# Shaping a nanobody against a Thermincola heavy metal protein

A glutamate projects from a helix of the heavy metal transport/detoxification protein of *Thermincola*, offering a charged group that can accept several hydrogen bonds. Beside it runs a strand whose backbone is available for pairing. Our binder for this site is a nanobody.

Target sequence: MCECCANHAKKHEDHIHVQGVNCGHCVNAIEKALADMPGINGLEHLAEANQLKISFDARLVDVAKLTEIITGLGYNVA

Starting nanobody: QVQLVESGGGLVQAGGSLRLSCAASGRTDSINGMGWFRQAPGKEREFVAAIRWSGGITYYADSVKGRFTISRDNAKNTVYLQMNSLKPEDTAVYYCAALSRLHLFSREDEYYDYWGQGTQVTVSS

The two are predicted to dock like this:
């Protein structure tokens, strides 16, 4: 039984948190900017913290480029 | 407390088209997004496509990009999957699923709260 095979995609999964995300328009703008990026696996709106959690495959997503897109929209990354 | 009912599956020849529908009922005001997954015999269930409820942004598995289109009817709680240029490897049971908690979108089936019973799509060569 190969545990590494079962968990391979999730082993490379990473997350960033976008700050200052307190409205649906903010989420839509960020999401639209990421729509063509391969490797984006999930989005969670952490409304109590005003954060958007972006999950991605670290093998496919250049975190520096992802961060540049988000900061270019006027949001901070933690 | 959300019910999902798929329809539109069937037998089709390679190169053909089918349109799947998924009607949501019940407490649908809590749905963040809906998607399609599929499972062929002997294989793991895999992501096909998803549509975000607000904003209508769509996501696709690489294997179906350019061939499948997910959409929804804004006046109804119904999501569609238009499947074009079908191949034998698209043969599977197709499941509709819905997200209702924190997740606005996910490729991982474990985060989908509601599931239909599935509709068979068979593509003959």
């Amino acid at each position: 039984m190969c545990e590494c095979c079962a968990n391979h995609a999730k082993k490379h999964e990473d997350h960033i948190h976008v700050q200052g995300v307190n409205c649906g328009h903010c989420v839509n703008a960020i999401e639209k900017a990421l729509a063509d990026m391969p490797g984006i696996n999930g989005l969670e709106h952490l409304a109590e913290a005003n954060q958007l959690k972006i999950s991605f495959d670290a093998r496919l997503v250049d975190v520096a480029k992802l961060t540049e897109i988000i900061t270019g929209l006027g949001y901070n990354v933690a | 407390q959300v019910q999902l009912v798929e329809s539109g599956g069937g037998l089709v020849q390679a190169g053909g088209s089918l349109r799947l529908s998924c009607a949501a009922s019940g407490r649908t005001d809590s749905i963040n997004g809906m998607g399609w997954f599929r499972q062929a015999p002997g294989k793991e269930r895999e992501f096909v496509a998803a549509i975000r409820w607000s904003g209508g942004i769509t996501y696709y598995a690489d294997s179906v990009k350019g061939r499948f289109t997910i959409s929804r009817d804004n006046a109804k709680n119904t999501v569609y999957l238009q499947m074009n240029s079908l191949k034998p490897e698209d043969t599977a049971v197709y499941y509709c699923a819905a997200l209702s908690r924190l997740h606005l979108f996910s490729r991982e089936d474990e985060y989908y709260d509601y599931w239909g019973q599935g509709t068979q799509v068979t593509v003959s060569s």

Numbering is sequential along each chain and follows no antibody scheme. The glutamate is target E31, met by the nanobody's CDR2 loop through R52, I57 and Y59. In CDR3, L102, L104, F105 and R107 form backbone hydrogen bonds along target N41, L43 and H45.

Every structure and outcome here comes from computational prediction, with no laboratory measurement behind it. Each variant is built on, and compared with, the best design so far, called the working design.

## R52N and G55S

What happens when CDR2 takes on two small polar side chains through R52N and G55S? Predicted affinity increases greatly. R52 forms a salt bridge with target E31 and a hydrogen bond with target N28, which G55 only grazes. In their place, N52 and S55 both hydrogen-bond to E31.

Elsewhere, binder Y59 gains contact with target A35 and binder F105 with target I40, while framework K65 forms a salt bridge with target D36. Compact donors may let the nanobody settle more closely, though neither edit can be credited alone. Both enter the working design.

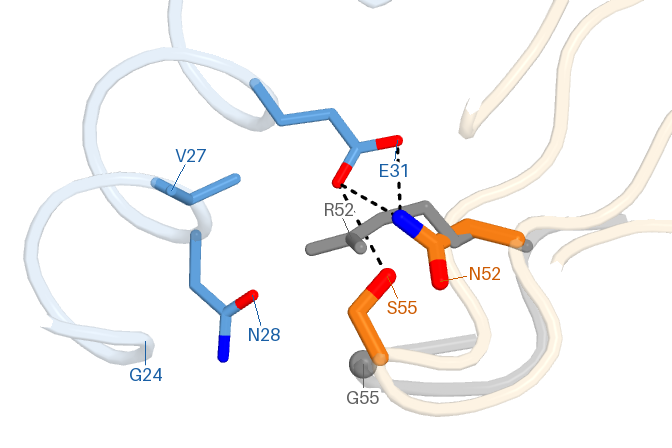
R52N and G55S near target N28 and E31, with old side chains gray, new ones orange and target residues blue. Dashes in these pictures mark polar contacts in a single prediction; the text counts only contacts that most of the models share.

## S54I and I57V

How does CDR2 respond to more bulk from S54I and less from I57V? The pair is computed to be favorable. S54 has no lasting partner, whereas I54 rests against target H25, plausibly covering part of its ring with nonpolar surface. The shorter V57 keeps contact with target E31 and gives up target K32, and binder Y59 stops packing against E31 while still hydrogen-bonding to it. Both edits carry forward.

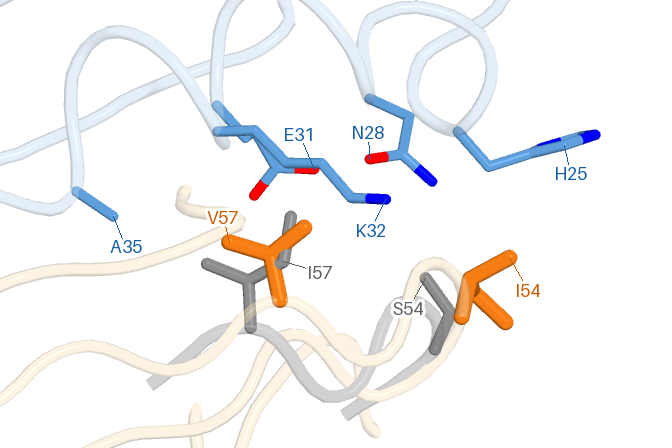
S54I and I57V beside target H25, E31 and K32.

## F105Y and D113A

What do F105Y and D113A do in CDR3? Predicted affinity decreases sharply, so the working design stands. Like the phenylalanine, Y105 lies across target I40 through L43. It adds a hydrogen bond to the I40 backbone, but binder R107 loses its own, suggesting competition. Binder position 113 has no steady contact in either form. These changes do not readily explain so large a loss.

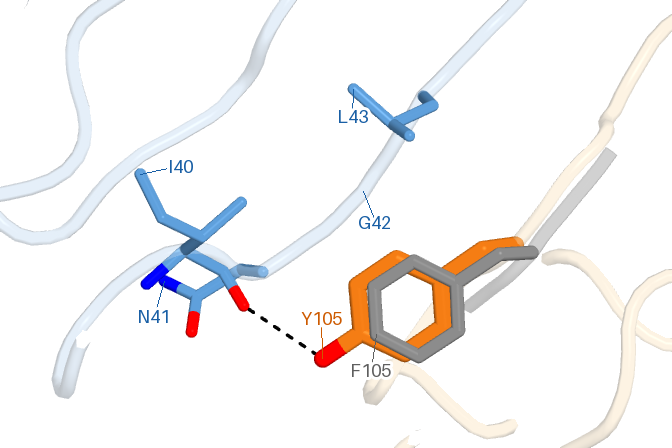
F105Y against target I40, N41, G42 and L43.

## N52L and F105A

What follows from N52L in CDR2 and F105A in CDR3? The variant is computed to be highly unfavorable and is dropped. It cannot be placed confidently on the target, so any explanation is inference. Leucine cannot reproduce N52's hydrogen bond to target E31, and alanine lacks the ring that covers target I40 through L43.

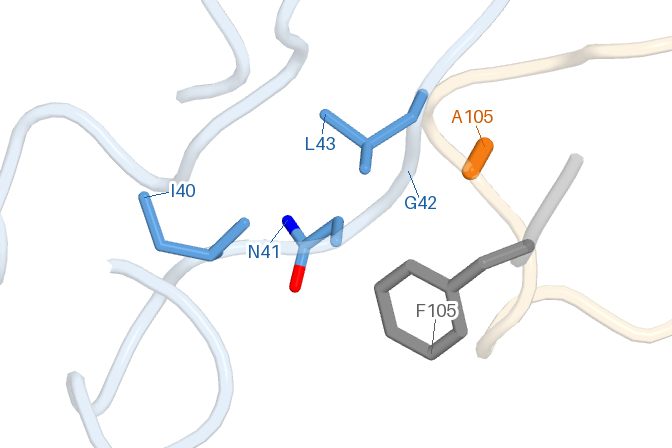
F105A laid onto the working design's pose, beside target I40 through L43.

## H103R and F105Y

How does CDR3 fare with H103R and F105Y? Predicted affinity decreases steeply, and neither edit stays. H103 leans on target E44, where an arginine might seem a natural charge partner. No reliable binding arrangement emerges to show such a pairing, and the tyrosine could also be responsible for the loss.

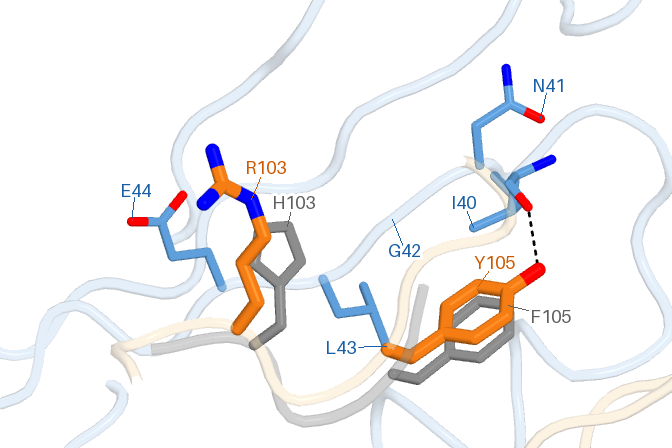
H103R and F105Y along target I40 through E44.

## H103F and F105W

What about larger CDR3 rings, with H103F and F105W? They are computed to be strongly unfavorable and are set aside. The nanobody's position becomes uncertain. Phenylalanine removes polarity next to target E44, and tryptophan may be too broad for the surface around target G42.

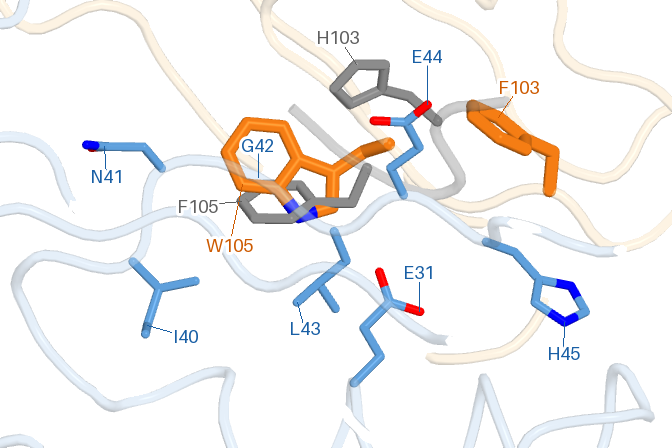
H103F and F105W near target E31 and I40 through H45.

## V57N and Y59N

What if V57N and Y59N put more amides in CDR2? A large decrease in predicted affinity rules the pair out, and no dependable pose remains. In the working design, V57 touches target E31, while Y59 hydrogen-bonds to it and reaches target A35. Asparagines probably supply neither the same nonpolar surface nor the tyrosine's reach.

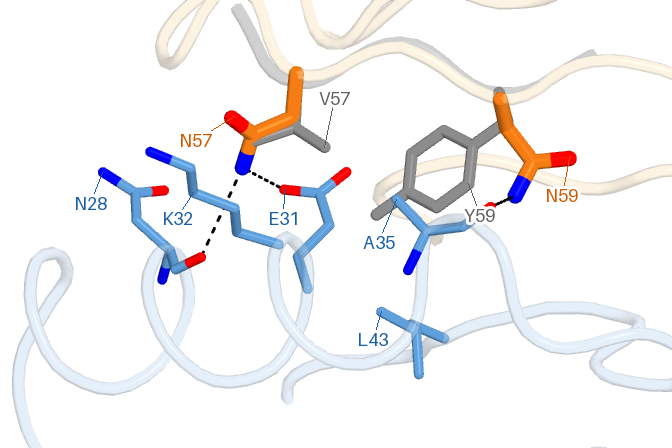
V57N and Y59N beside target E31, K32 and A35.

## Y59A and F105L

What comes of making an aromatic residue in each loop aliphatic, through Y59A and F105L? The result is computed to be very unfavorable and is not kept. The complex is too uncertain to read, but alanine presumably loses Y59's contacts with target E31 and A35. Leucine stays hydrophobic yet lacks the flat face that F105 lays on the target strand.

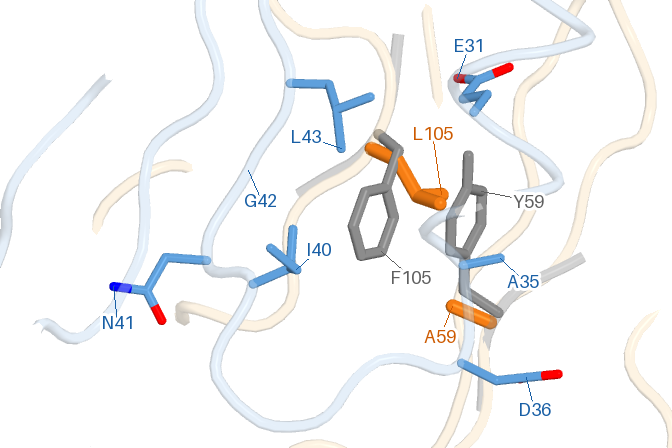
Y59A and F105L with target E31, A35 and I40 through L43.

## S55V and V57I

How do S55V and V57I, the latter restoring a starting residue, affect CDR2? Predicted affinity decreases markedly, and the working design is unchanged. V55 touches target N28 but cannot make serine's hydrogen bond to target E31. I57 regains target K32, while binder I54 loses target H25. The added packing seems a poor exchange for the lost contacts.

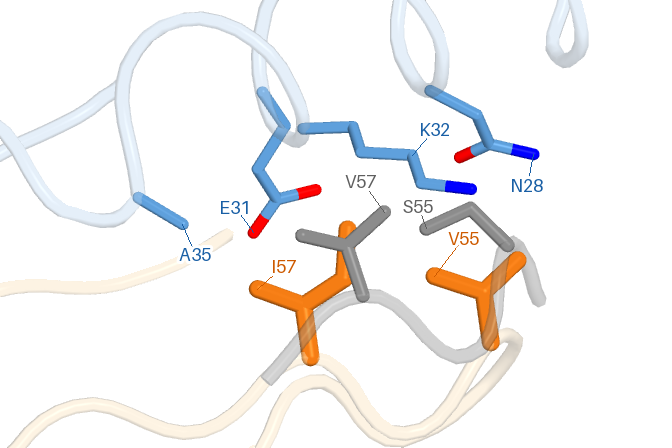
S55V and V57I near target N28, E31 and K32.

## Y59H and Y111I

What is the effect of Y59H in CDR2 with Y111I in CDR3? It is computed to be strongly unfavorable, so both tyrosines stay. H59 preserves the hydrogen bond to target E31 and the contact with target A35, and binder position 111 has no steady partner either way.

Farther off, binder I54 loses target H25 and binder L102 loses target E44, while binder L104 gains target V27 and L43. The fit may shift as a whole, but the contacts give no clear cause.

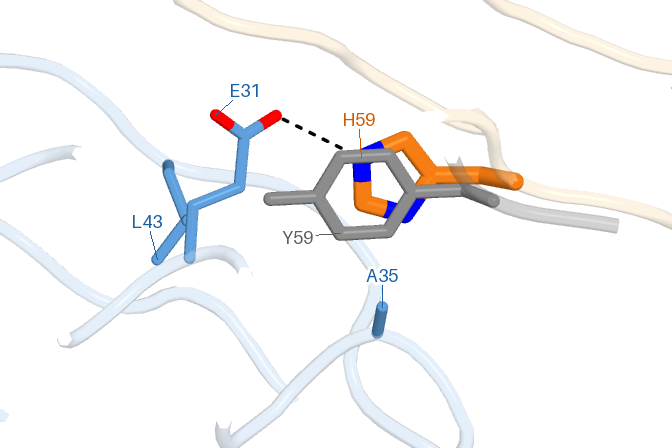
Y59H beside target E31, A35 and L43.

## Y59F and S106K

Where do Y59F in CDR2 and S106K in CDR3 lead? Predicted affinity decreases greatly, and the variant, which has no trustworthy pose, is discarded. Phenylalanine lacks the hydroxyl that bonds to target E31. Lysine introduces a long, charged side chain where S106 just brushes target N41 and G42. Either could contribute.

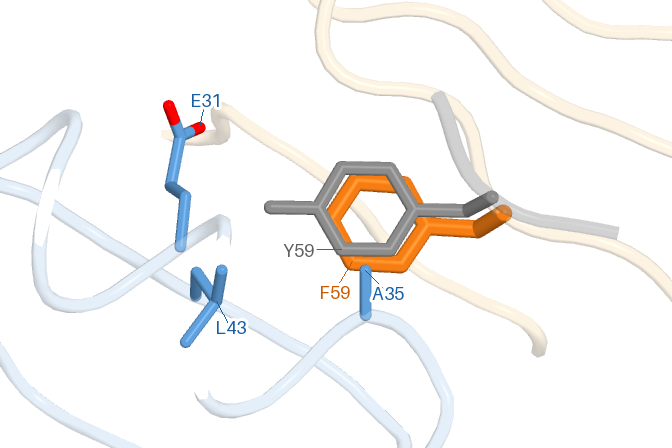
Y59F with target E31, A35 and L43.

## N52S and F105L

What happens when N52S and F105L trim both loops? The combination is computed to be highly unfavorable and goes no further. Its placement is unresolved. Serine can still donate a hydrogen bond but may fall short of target E31, and leucine may cover the target strand less fully than F105.

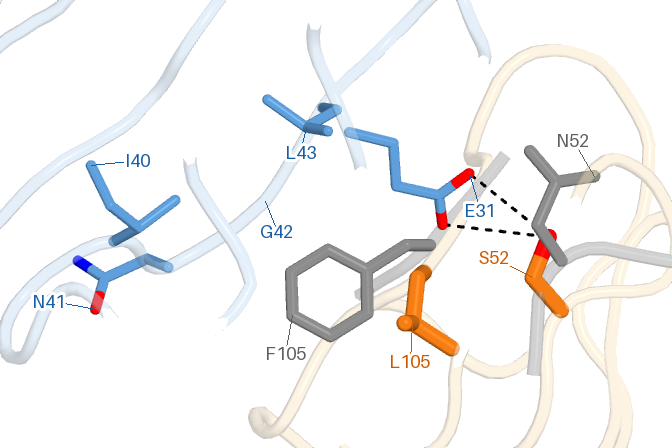
N52S and F105L near target E31 and I40 through L43.

## F105L and R107S

How does F105L behave alongside R107S in CDR3? Predicted affinity decreases by a wide margin, and both are left behind. No convincing complex is predicted. R107 lies against target N41 and hydrogen-bonds to the backbone of target I40. Serine could keep the main-chain pairing with N41, but probably not those side-chain contacts.

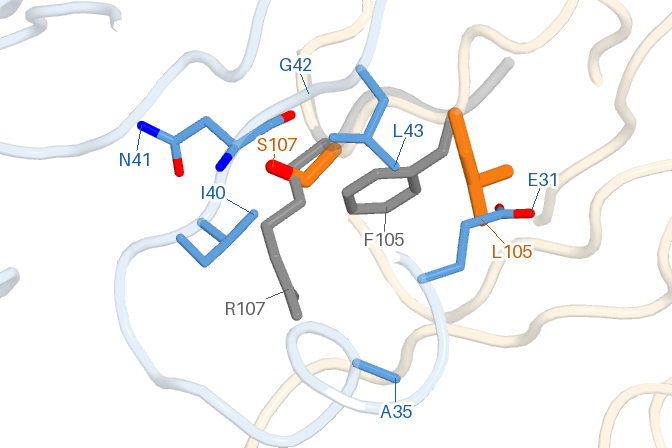
F105L and R107S laid onto the working design's pose, near target I40 through L43.

## H103R and F105W

What does pairing H103R with F105W bring to CDR3? It is computed to be very unfavorable and is not adopted. H103 and F105 together cover target I40 through E44, while their replacements find no clear seat. Larger side chains might disturb the backbone pairing, though their separate effects are unknown.

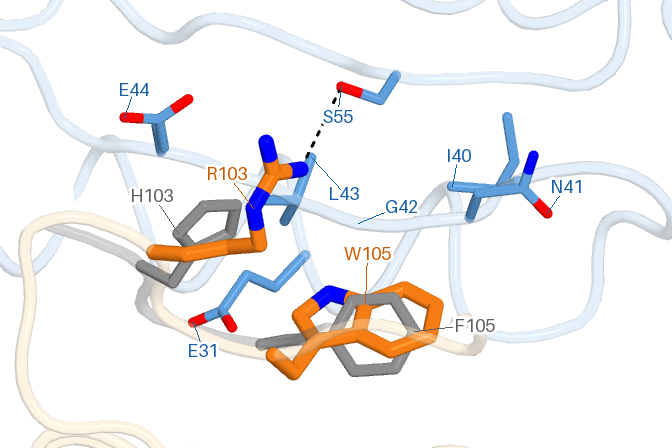
H103R and F105W beside target E31 and I40 through E44.

## Y59I and L104F

What if Y59I takes a ring from CDR2 while L104F adds one to CDR3? Predicted affinity decreases heavily, leaving the working design as it is. The variant's geometry is in doubt. Isoleucine cannot make Y59's hydrogen bond to target E31, and phenylalanine may crowd the spot where L104 meets target G24.

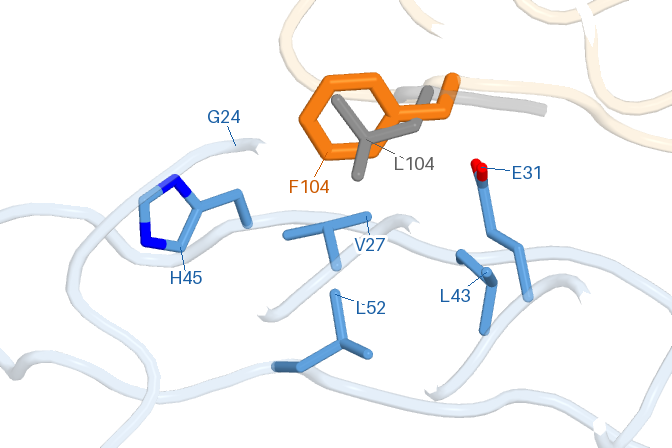
L104F among target G24, V27, L43 and H45.

## L102A and F105L

How do the smaller side chains of L102A and F105L suit CDR3? They are computed to be strongly unfavorable and are dropped, with no reliable pose to inspect. L102 rests on target E44 and pairs with the backbone of target H45. Alanine could retain that pairing but would likely give up the packing, and F105L may add its own cost.

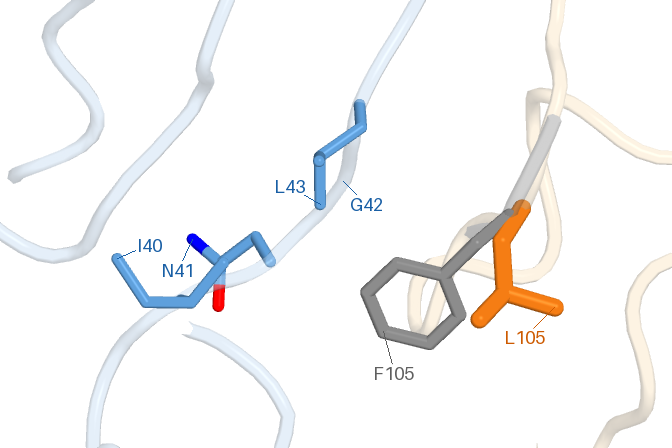
F105L against target I40, N41, G42 and L43.

## N52R and L102R

What does an arginine in each loop, from N52R and L102R, do? Predicted affinity decreases sharply, and neither is retained. R52 trades asparagine's hydrogen bond for a salt bridge with target E31 and bonds to target N28 again. R102 keeps leucine's contacts and adds a salt bridge with target E44.

Meanwhile, binder I54, Y59 and F105 lose their packing against target H25, A35 and I40, respectively. The A35 and I40 contacts are also absent from the starting design, which suggests that a bulky R52 hinders a close fit.

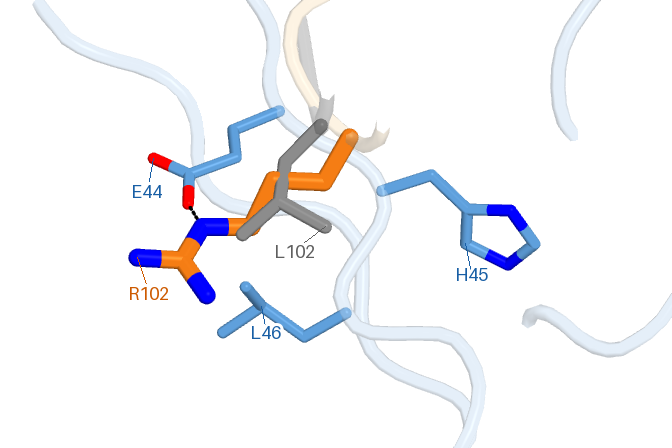
L102R beside target E44, H45 and L46.

## The design with R52N, S54I, G55S and I57V

The best design overall: QVQLVESGGGLVQAGGSLRLSCAASGRTDSINGMGWFRQAPGKEREFVAAINWISGVTYYADSVKGRFTISRDNAKNTVYLQMNSLKPEDTAVYYCAALSRLHLFSREDEYYDYWGQGTQVTVSS

Its predicted affinity is far above that of the start, and all its edits lie in CDR2. The modelled interface is moderately confident and includes a possible repulsion between binder E108 and target E13.

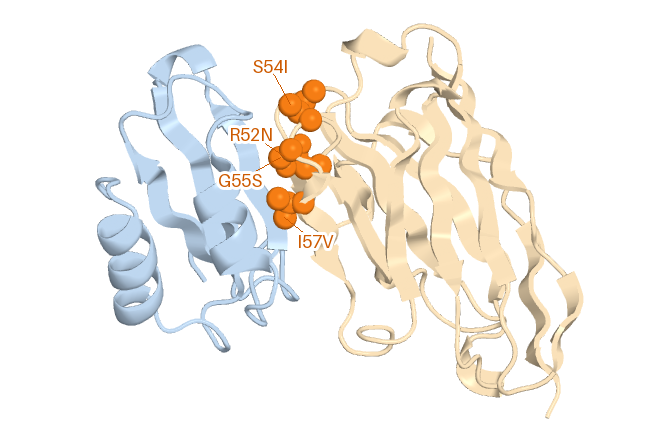
The whole final complex, with the target pale blue, the nanobody pale orange and side chains that differ from the start as orange spheres.

## What this target wants

At the helix, the predictions favor surrounding target E31 with neutral hydrogen-bond donors, namely binder N52, S55 and Y59, with a compact V57 alongside. A hydrophobic I54 against target H25 and a positive K65 near target D36 complete this side of the interface.

At the strand, they favor a CDR3 that pairs backbone to backbone with target N41, L43 and H45. Binder L102 and H103 rest on target E44, L104 meets target G24, F105 lays its ring across target I40 through L43, and the long R107 reaches the I40 backbone.

The predictions argue against replacing binder F105 or Y59, even conservatively, against making the donors around E31 hydrophobic, and against adding salt bridges at the expense of packing. Because the edits all come in pairs, these preferences describe combinations more firmly than any single residue.